# Antibody Fv variants against a pyridoxamine 5'-phosphate oxidase N-terminal domain-containing protein

The target was a pyridoxamine 5'-phosphate oxidase N-terminal domain-containing protein from Micromonosporaceae.

Target sequence: MRTGEQAIGAESDLCHVGHWLAEVQEATFRRARPATEGAYPPENRMSGPQLVAQLTSGRYGVLATSRTDGRPHAVPTGLVLHHRSVWLPVTGGAVRLANVAAHPWASVVMIEGDGPTHALVILEGPAVVDRPDQGVLRTARQEMSWASSWIRLSPEKVFSYAGSALRSA

Starting Fv, numbered sequentially along each chain: VH: EVQLVQSGAEVKKPGESLKISCKGSGYDFTEHDIGWVRQMPGKGLEWMGIINPLVSTTRYSPSFQGQVTISADKSISTAYLQWSSLKASDTAMYYCARVDNWWLNFEFWGQGTLVTVSS VL: DIQMTQSPSSLSASVGDRVTITCRASQSISDDVNWYQQKPGKAPKLLIYAASKLQSGVPSRFSGSGSGTDFTLTISSLQPEDFATYYCQQDERTPWTFGQGTKVEVK

A model of the two together, with the target as the first chain:
Amino acid sequence: MRTGEQAIGAESDLCHVGHWLAEVQEATFRRARPATEGAYPPENRMSGPQLVAQLTSGRYGVLATSRTDGRPHAVPTGLVLHHRSVWLPVTGGAVRLANVAAHPWASVVMIEGDGPTHALVILEGPAVVDRPDQGVLRTARQEMSWASSWIRLSPEKVFSYAGSALRSA
Amino acid sequence: EVQLVQSGAEVKKPGESLKISCKGSGYDFTEHDIGWVRQMPGKGLEWMGIINPLVSTTRYSPSFQGQVTISADKSISTAYLQWSSLKASDTAMYYCARVDNWWLNFEFWGQGTLVTVSS
Amino acid sequence: DIQMTQSPSSLSASVGDRVTITCRASQSISDDVNWYQQKPGKAPKLLIYAASKLQSGVPSRFSGSGSGTDFTLTISSLQPEDFATYYCQQDERTPWTFGQGTKVEVK
């Protein structure tokens, strides 16, 4: 057991976040309609560690927001997992900033692979335009230097699917 | 060249309202937060709060929450600091400064607006 | 809120002296400390950010060090234009508190 180091603290934070994401996913499926539950068999749902791995992979997702008139808006997005939030980098003047300010809810979808290697994560929840702290910015500086604004998503629903090649036995 | 130009010095009486301004130029005003910093006579610097001028969202220091209003008008690249009812203890120099998006420091500062509140 | 405590509150020095100013945070803030110089009647000027990174255009006689809770600003050889008040500031989390300042005066 390692203690007192920055790396150990970072690992402990991600472990807590993984547990929390797994709990949100469990609650999500407890309330899901049967058709939705059937699309995500229990044996295919990602564990907390798998969810963290997907959300820290550096891969892009799709951010969906609602315009003031209700029409959907969807764009590619990077993301940073930090504590119990997902931070989404944004360019200045982007439509999604105004959308979230008016309608504080968003969805993020990450999809890759096919068949046995298919991996899917969907996060839904309250979203706000917010200023990241240094923890987020330390992660973002090398990959998201173009971002001038940020959206913070607090996941209240989590759906996931891992194909047979990705499942732990 | 990035510049922040503040409105001129103000002499006011207790109970009066006041709105001071900070106009940004030389950059896209909506791409950076604007912070406000108070310096009471002979005292140090105090962070008051920040605003995202694109969407007008704010964050205040607890010491100033409910005491001032920070706002912006992005169509004229201007941020504001406002009091509904001034007190003598509001006598201070007020600076605006541009927040760096990556390091969160204040590289660019306005020249300051001196506010004097006395009976 | 994170308190930033500077020491000393003032010091007297001569041109050519090595000057050291310290700043202590009430809780760990990694390297999220800025240092500013302020001369009377002027806005503050950024010298150092991220504890040790020298801002563009700032002379190399200025340096910063530290992480966690203890931070230092050093002027290796004081120049006449360096007589001023110096402030540390944390930007780890809001409110982005300043230290109380250190006045560097002519001996």

All structures and outcomes were computed, and none was confirmed by experiment.

## The heavy-chain loops and their light-chain neighbours

The first variant combined heavy-chain E31->D and W103->L. E31 had rested against target S148, while W103 had lain against target R141 and made a backbone hydrogen bond to Q134. Upon these replacements, the complex was predicted to form about as readily, and the starting sequence remained the parent. D31 only grazed the target, and L103 kept the hydrogen bond but lost the packing, suggesting that the tryptophan ring was dispensable.

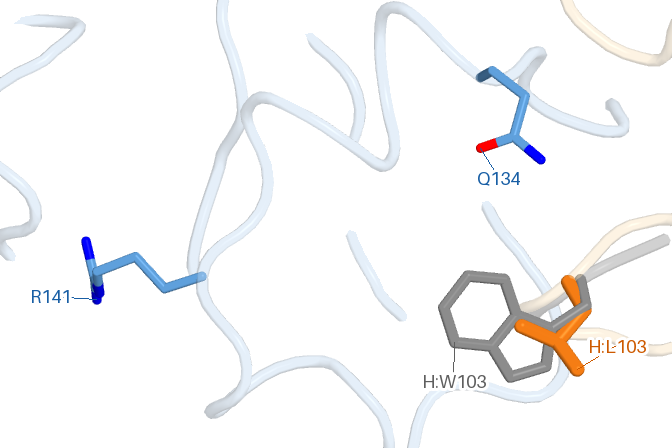
Heavy-chain W103->L near target Q134 and R141, with the old side chain gray, the new one orange and target residues blue. Throughout, dashed lines are the polar contacts of just the one model drawn; the text follows the consensus of the predictions, so the two can differ.

Heavy-chain L54->W and T57->I were combined with light-chain D91->Q. L54 had contacted target G93 and L97, T57 had grazed V129, and D91 had hydrogen-bonded to Q134. Considered together, the replacements greatly worsened predicted binding and were dropped. No reliable bound structure emerged, and the loss could not be assigned to one position.

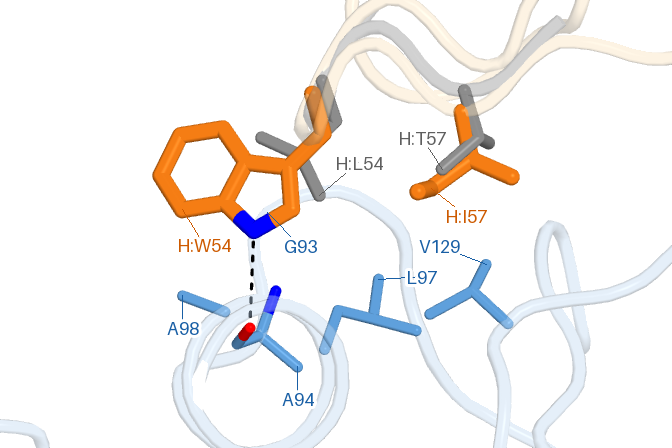
Heavy-chain L54->W and T57->I with target G93, A94, L97, A98 and V129.

Light-chain D91->F alone exchanged the hydrogen-bond partner of target Q134 for an aromatic ring. This replacement within CDR-L3 strongly disfavored binding in the prediction and was not kept. The pose was uncertain, so crowding by the ring was only a possible explanation.

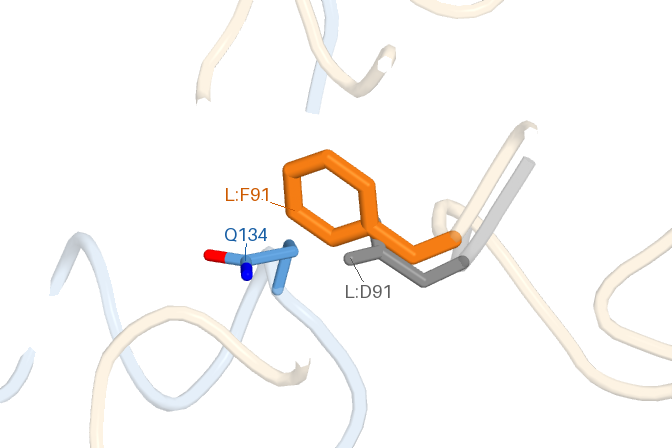
Light-chain D91->F beside target Q134.

The next variant carried heavy-chain R59->L and light-chain S30->D. R59 had formed a salt bridge with target D130, and S30 had lain at the fringe of target R138. Under these replacements, predicted affinity moved downward, and the parent sequence was retained. The complex could not be modelled dependably. Leucine cannot form the salt bridge, a plausible cost that was not separated from the light-chain replacement.

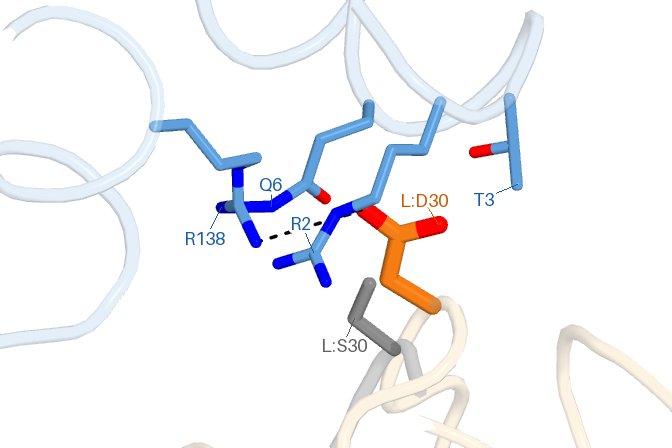
Light-chain S30->D with target R2, T3, Q6 and R138.

## Around target Q134 and the CDR-H2 edge

Light-chain D32->T replaced a residue that had packed against target Q134 and formed a salt bridge with R138. This variant was predicted to bind much like the parent sequence and was not carried forward. T32 kept the packing without the salt bridge. Heavy-chain R59 gained a hydrogen bond to the target R131 backbone, while heavy-chain L54 left target L97. The charge at light-chain position 32 therefore seemed unnecessary.

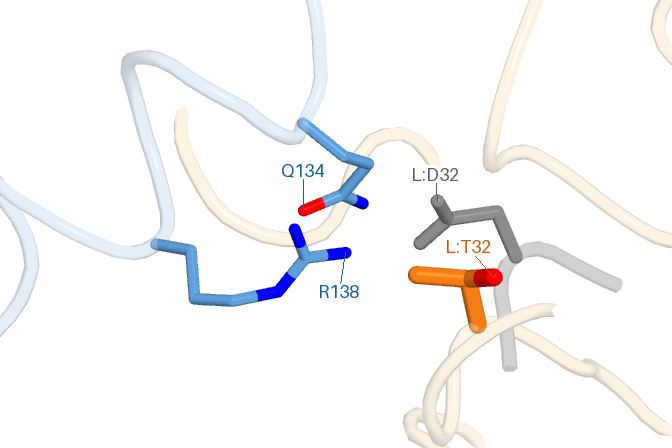
Light-chain D32->T with target Q134 and R138.

Light-chain D32->W and D91->I put hydrophobic side chains in place of the aspartates flanking target Q134. The affinity prediction for this pair was a steep decline from the parent sequence, which was kept. No trustworthy pose was obtained. Added bulk beside the target helix may have been responsible, at either position or both.

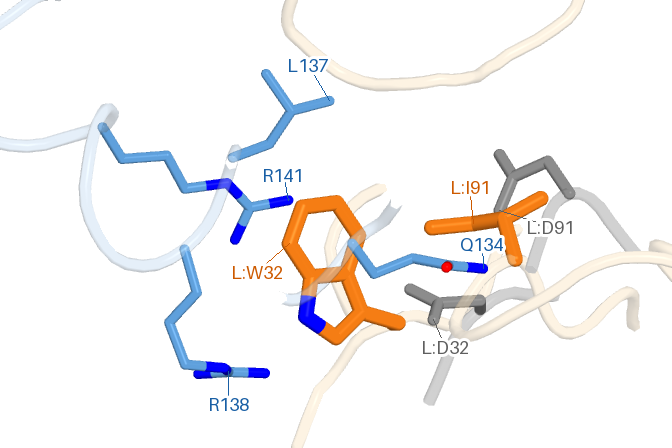
Light-chain D32->W and D91->I with target Q134, L137, R138 and R141.

Heavy-chain L104->W was paired with light-chain D91->S. L104 had nestled against target Q134 and L137, and D91 had hydrogen-bonded to Q134. Upon these replacements, the modelled complex formed far less readily, and both were discarded. The binding geometry was unresolved. Tryptophan may have been too large for the leucine's site, although a contribution from the serine could not be excluded.

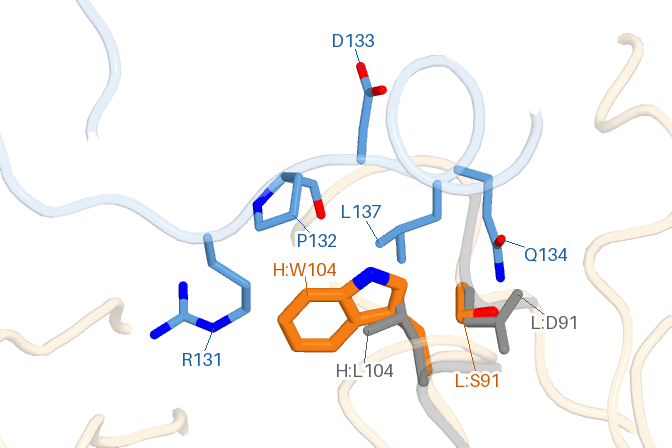
Heavy-chain L104->W and light-chain D91->S, laid onto the earlier design's pose, with target R131, P132, D133, Q134 and L137.

Heavy-chain V55->I and light-chain S30->L enlarged residues on opposite sides of the interface. V55 had contacted target L97, A101 and V129, whereas S30 had scarcely reached R138. Taken together, they tended to worsen predicted binding and were not adopted. Without a credible pose, the contacts offered no explanation.

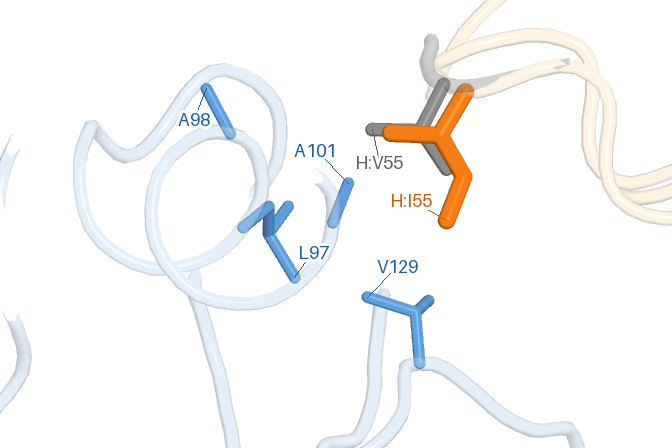
Heavy-chain V55->I with target L97, A98, A101 and V129.

## CDR-L1, CDR-L3 and CDR-H3 along the target helix

Light-chain D32->S removed the aspartate that had packed against target Q134 and paired with R138. This replacement within CDR-L1 favored predicted binding, and the variant became the parent sequence. S32 touched both target residues only lightly, so new contacts did not explain the gain. Since threonine had been neutral, serine's smaller size probably mattered more than the loss of charge alone.

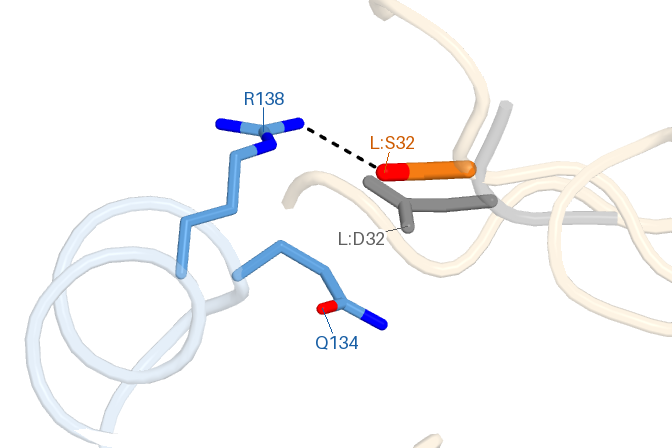
Light-chain D32->S with target Q134 and R138.

Heavy-chain W103->D replaced the residue that had lain against target R141 and hydrogen-bonded through its backbone to Q134. Under this replacement, predicted affinity moved upward, and D103 entered the parent sequence. It formed salt bridges with target R2 and R141, and light-chain D31 also paired with target R2. A carboxylate apparently complemented this basic surface better than a hydrophobic side chain did.

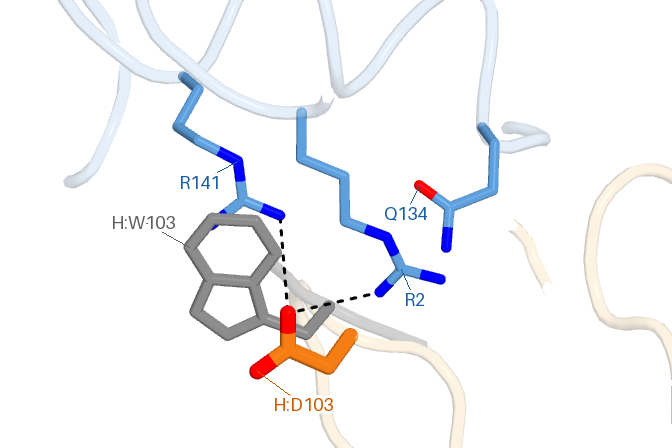
Heavy-chain W103->D with target R2, Q134 and R141.

Light-chain S30->I was combined with light-chain D91->G. S30 had skimmed target R138, and D91 had hydrogen-bonded to Q134. This variant was predicted to bind more tightly, and both replacements were carried forward. I30 packed against target R138, which gained a salt bridge with light-chain D31, while G91 made little contact. Heavy-chain W102 gained a backbone hydrogen bond to target Q134 but left W150, heavy-chain N52 bonded to target S149, and heavy-chain D103 lost target R2. Glycine may have made room for the helix, but neither replacement was tested alone.

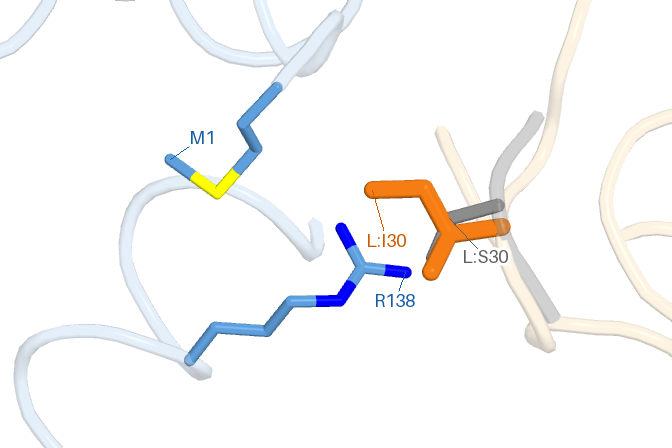
Light-chain S30->I with target M1 and R138.

Heavy-chain L104->F enlarged a residue that now packed against target R131 and L137. The computed affinity showed a sharp decline from the parent sequence, so leucine was retained. F104 kept those contacts and added target Q134, but heavy-chain N52 lost its hydrogen bond to target S149, and heavy-chain V55 left target L97 and A101. The ring probably shifted the binder at the expense of CDR-H2.

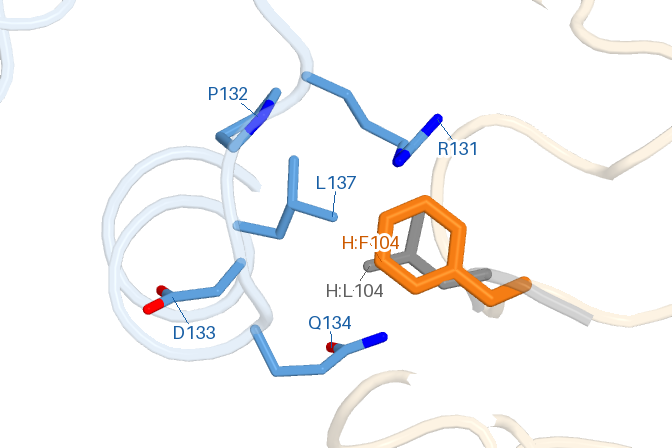
Heavy-chain L104->F with target R131, P132, D133, Q134 and L137.

## Target R131 and the surrounding contacts

Heavy-chain D33->E and N52->Y were combined with light-chain W96->Y. D33 had formed a salt bridge with target R131, N52 had hydrogen-bonded to S149, and W96 had leaned on R131. Upon these replacements, the complex was predicted to form more readily, and the variant became the parent sequence. E33 packed against target R131, Y52 spread over V129, D130 and R131, and Y96 made no stable contact. Heavy-chain N101 and L104 gained packing on target R131 and D133, respectively, while heavy-chain I50 left target R131 and CDR-H2 left target L97. Broader coverage of the target's 129–133 segment may have outweighed the losses, though no replacement could be credited individually.

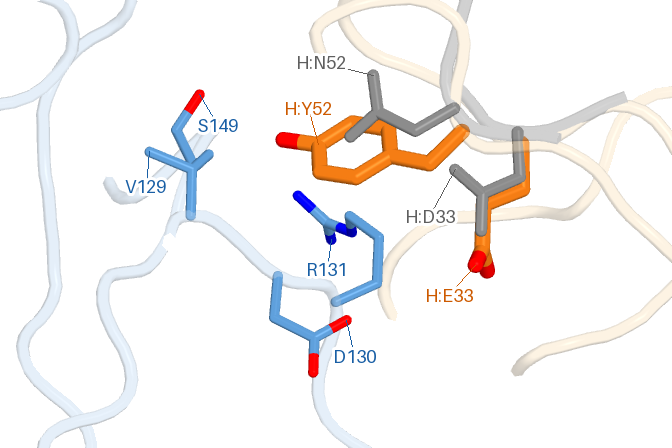
Heavy-chain N52->Y and D33->E with target V129, D130, R131 and S149, the old binder laid onto the new pose.

Heavy-chain E31->S and D103->N each removed a negative charge. E31 had brushed target G92, R131 and S148, and D103 had paired with R141. Considered together, they left predicted binding about the same and were not kept. S31 had no lasting contact, N103 hydrogen-bonded to target R141, and heavy-chain W102 left target M144. A neutral polar partner for R141 thus appeared adequate in this background.

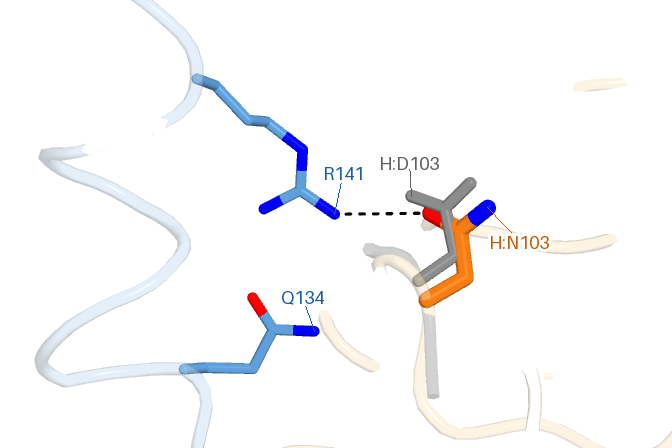
Heavy-chain D103->N with target Q134 and R141.

Heavy-chain Y52->K and R59->S were joined by light-chain I30->F. Y52 had covered target V129 through R131, R59 had paired with D130, and I30 had packed against R138. These replacements within the binding loops strongly disfavored predicted binding and were dropped. K52 contacted only target R131, and S59 lost contact. F30 still met target R138, but light-chain D31 and S32 lost their polar bonds to it. Heavy-chain E33 gained a salt bridge with target R131, which evidently did not offset these inseparable losses.

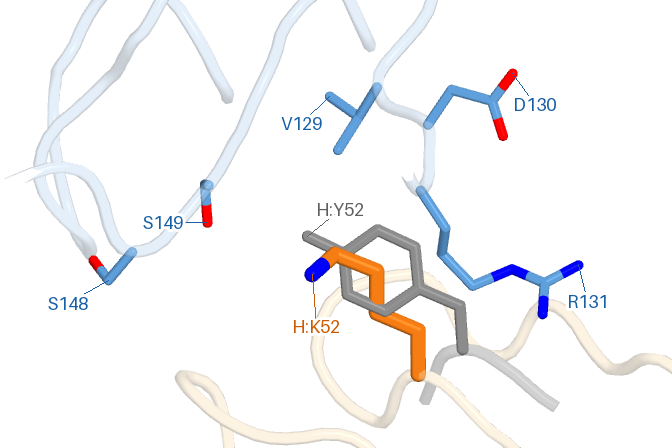
Heavy-chain Y52->K with target V129, D130, R131, S148 and S149.

Another variant carried heavy-chain L54->F, N101->R and L104->R. L54 had lightly touched target V129 and S149, N101 had hydrogen-bonded to R131, and L104 had packed against D133, Q134 and L137. Under these replacements, predicted affinity fell steeply, and the parent sequence stood. F54 reached target L97, R101 turned to S148, and R104 bonded to the P132 backbone. Losing the leucine's packing and adding positive charge near target R131 were plausible causes, though neither was isolated.

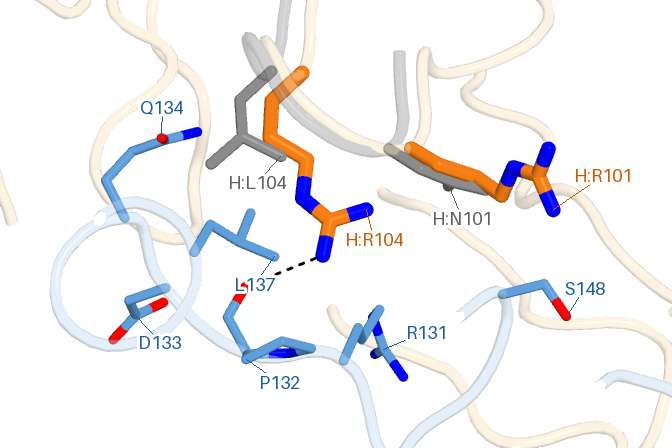
Heavy-chain L104->R and N101->R with target R131, P132, D133, Q134, L137 and S148.

Light-chain G91->F added a ring where glycine had made only slight contact with target Q134. This variant was predicted to bind more loosely, and glycine was retained. F91 itself hardly reached the target. Light-chain E92 lost its backbone hydrogen bond and packing with target Q134, and light-chain R93 left target D133, although heavy-chain W102 regained target W150. The ring probably displaced CDR-L3, consistent with the earlier phenylalanine result at this position.

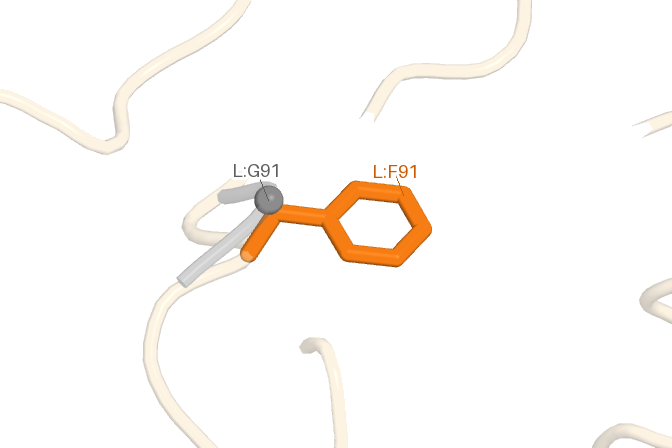
Light-chain G91->F, with no target residue close enough to be drawn.

## The interface as a whole

The best design carried heavy-chain D33->E, N52->Y and W103->D, with light-chain S30->I, D32->S, D91->G and W96->Y. Its interface was modelled with confidence, and it was predicted to bind far better than the starting Fv.

Final sequence: VH: EVQLVQSGAEVKKPGESLKISCKGSGYDFTEHEIGWVRQMPGKGLEWMGIIYPLVSTTRYSPSFQGQVTISADKSISTAYLQWSSLKASDTAMYYCARVDNWDLNFEFWGQGTLVTVSS VL: DIQMTQSPSSLSASVGDRVTITCRASQSIIDSVNWYQQKPGKAPKLLIYAASKLQSGVPSRFSGSGSGTDFTLTISSLQPEDFATYYCQQGERTPYTFGQGTKVEVK

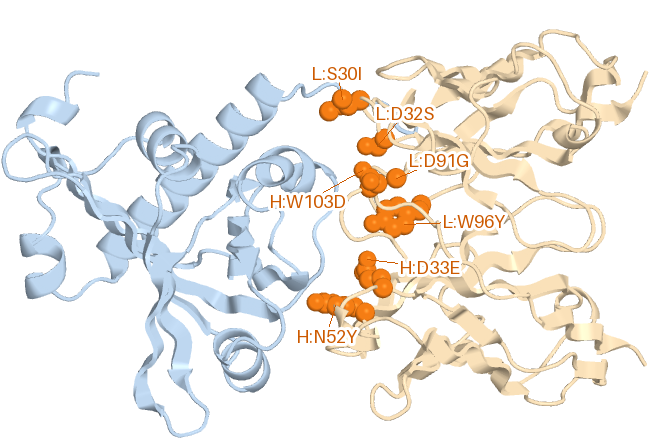
The final complex, with the target pale blue, the binder pale orange and side chains that differ from the start shown as orange spheres.

The predictions favored a hydrophobic CDR-H3 core with polar partners for the target's arginines. Heavy-chain W102, which was never replaced, lay against target L137, A140, R141, M144 and S145. Beside it, heavy-chain position 104 favored leucine, and position 103 favored aspartate or apparently asparagine facing target R141. Target V129 through R131 were engaged by heavy-chain E33, Y52, V55 and N101, with heavy-chain R59 supplying the salt bridge to D130. Target R138 was met by hydrophobic light-chain I30, acidic D31 and E92, and a small polar S32. Glycine at light-chain position 91 was compatible with the neighbouring E92 backbone bonding to target Q134.

The clearest replacements to avoid were phenylalanine at heavy-chain position 104 or light-chain position 91. Variants that removed heavy-chain R59, enlarged heavy-chain L54 or added positive charge near target R131 were also predicted to bind less well, although these changes were tested only in combinations.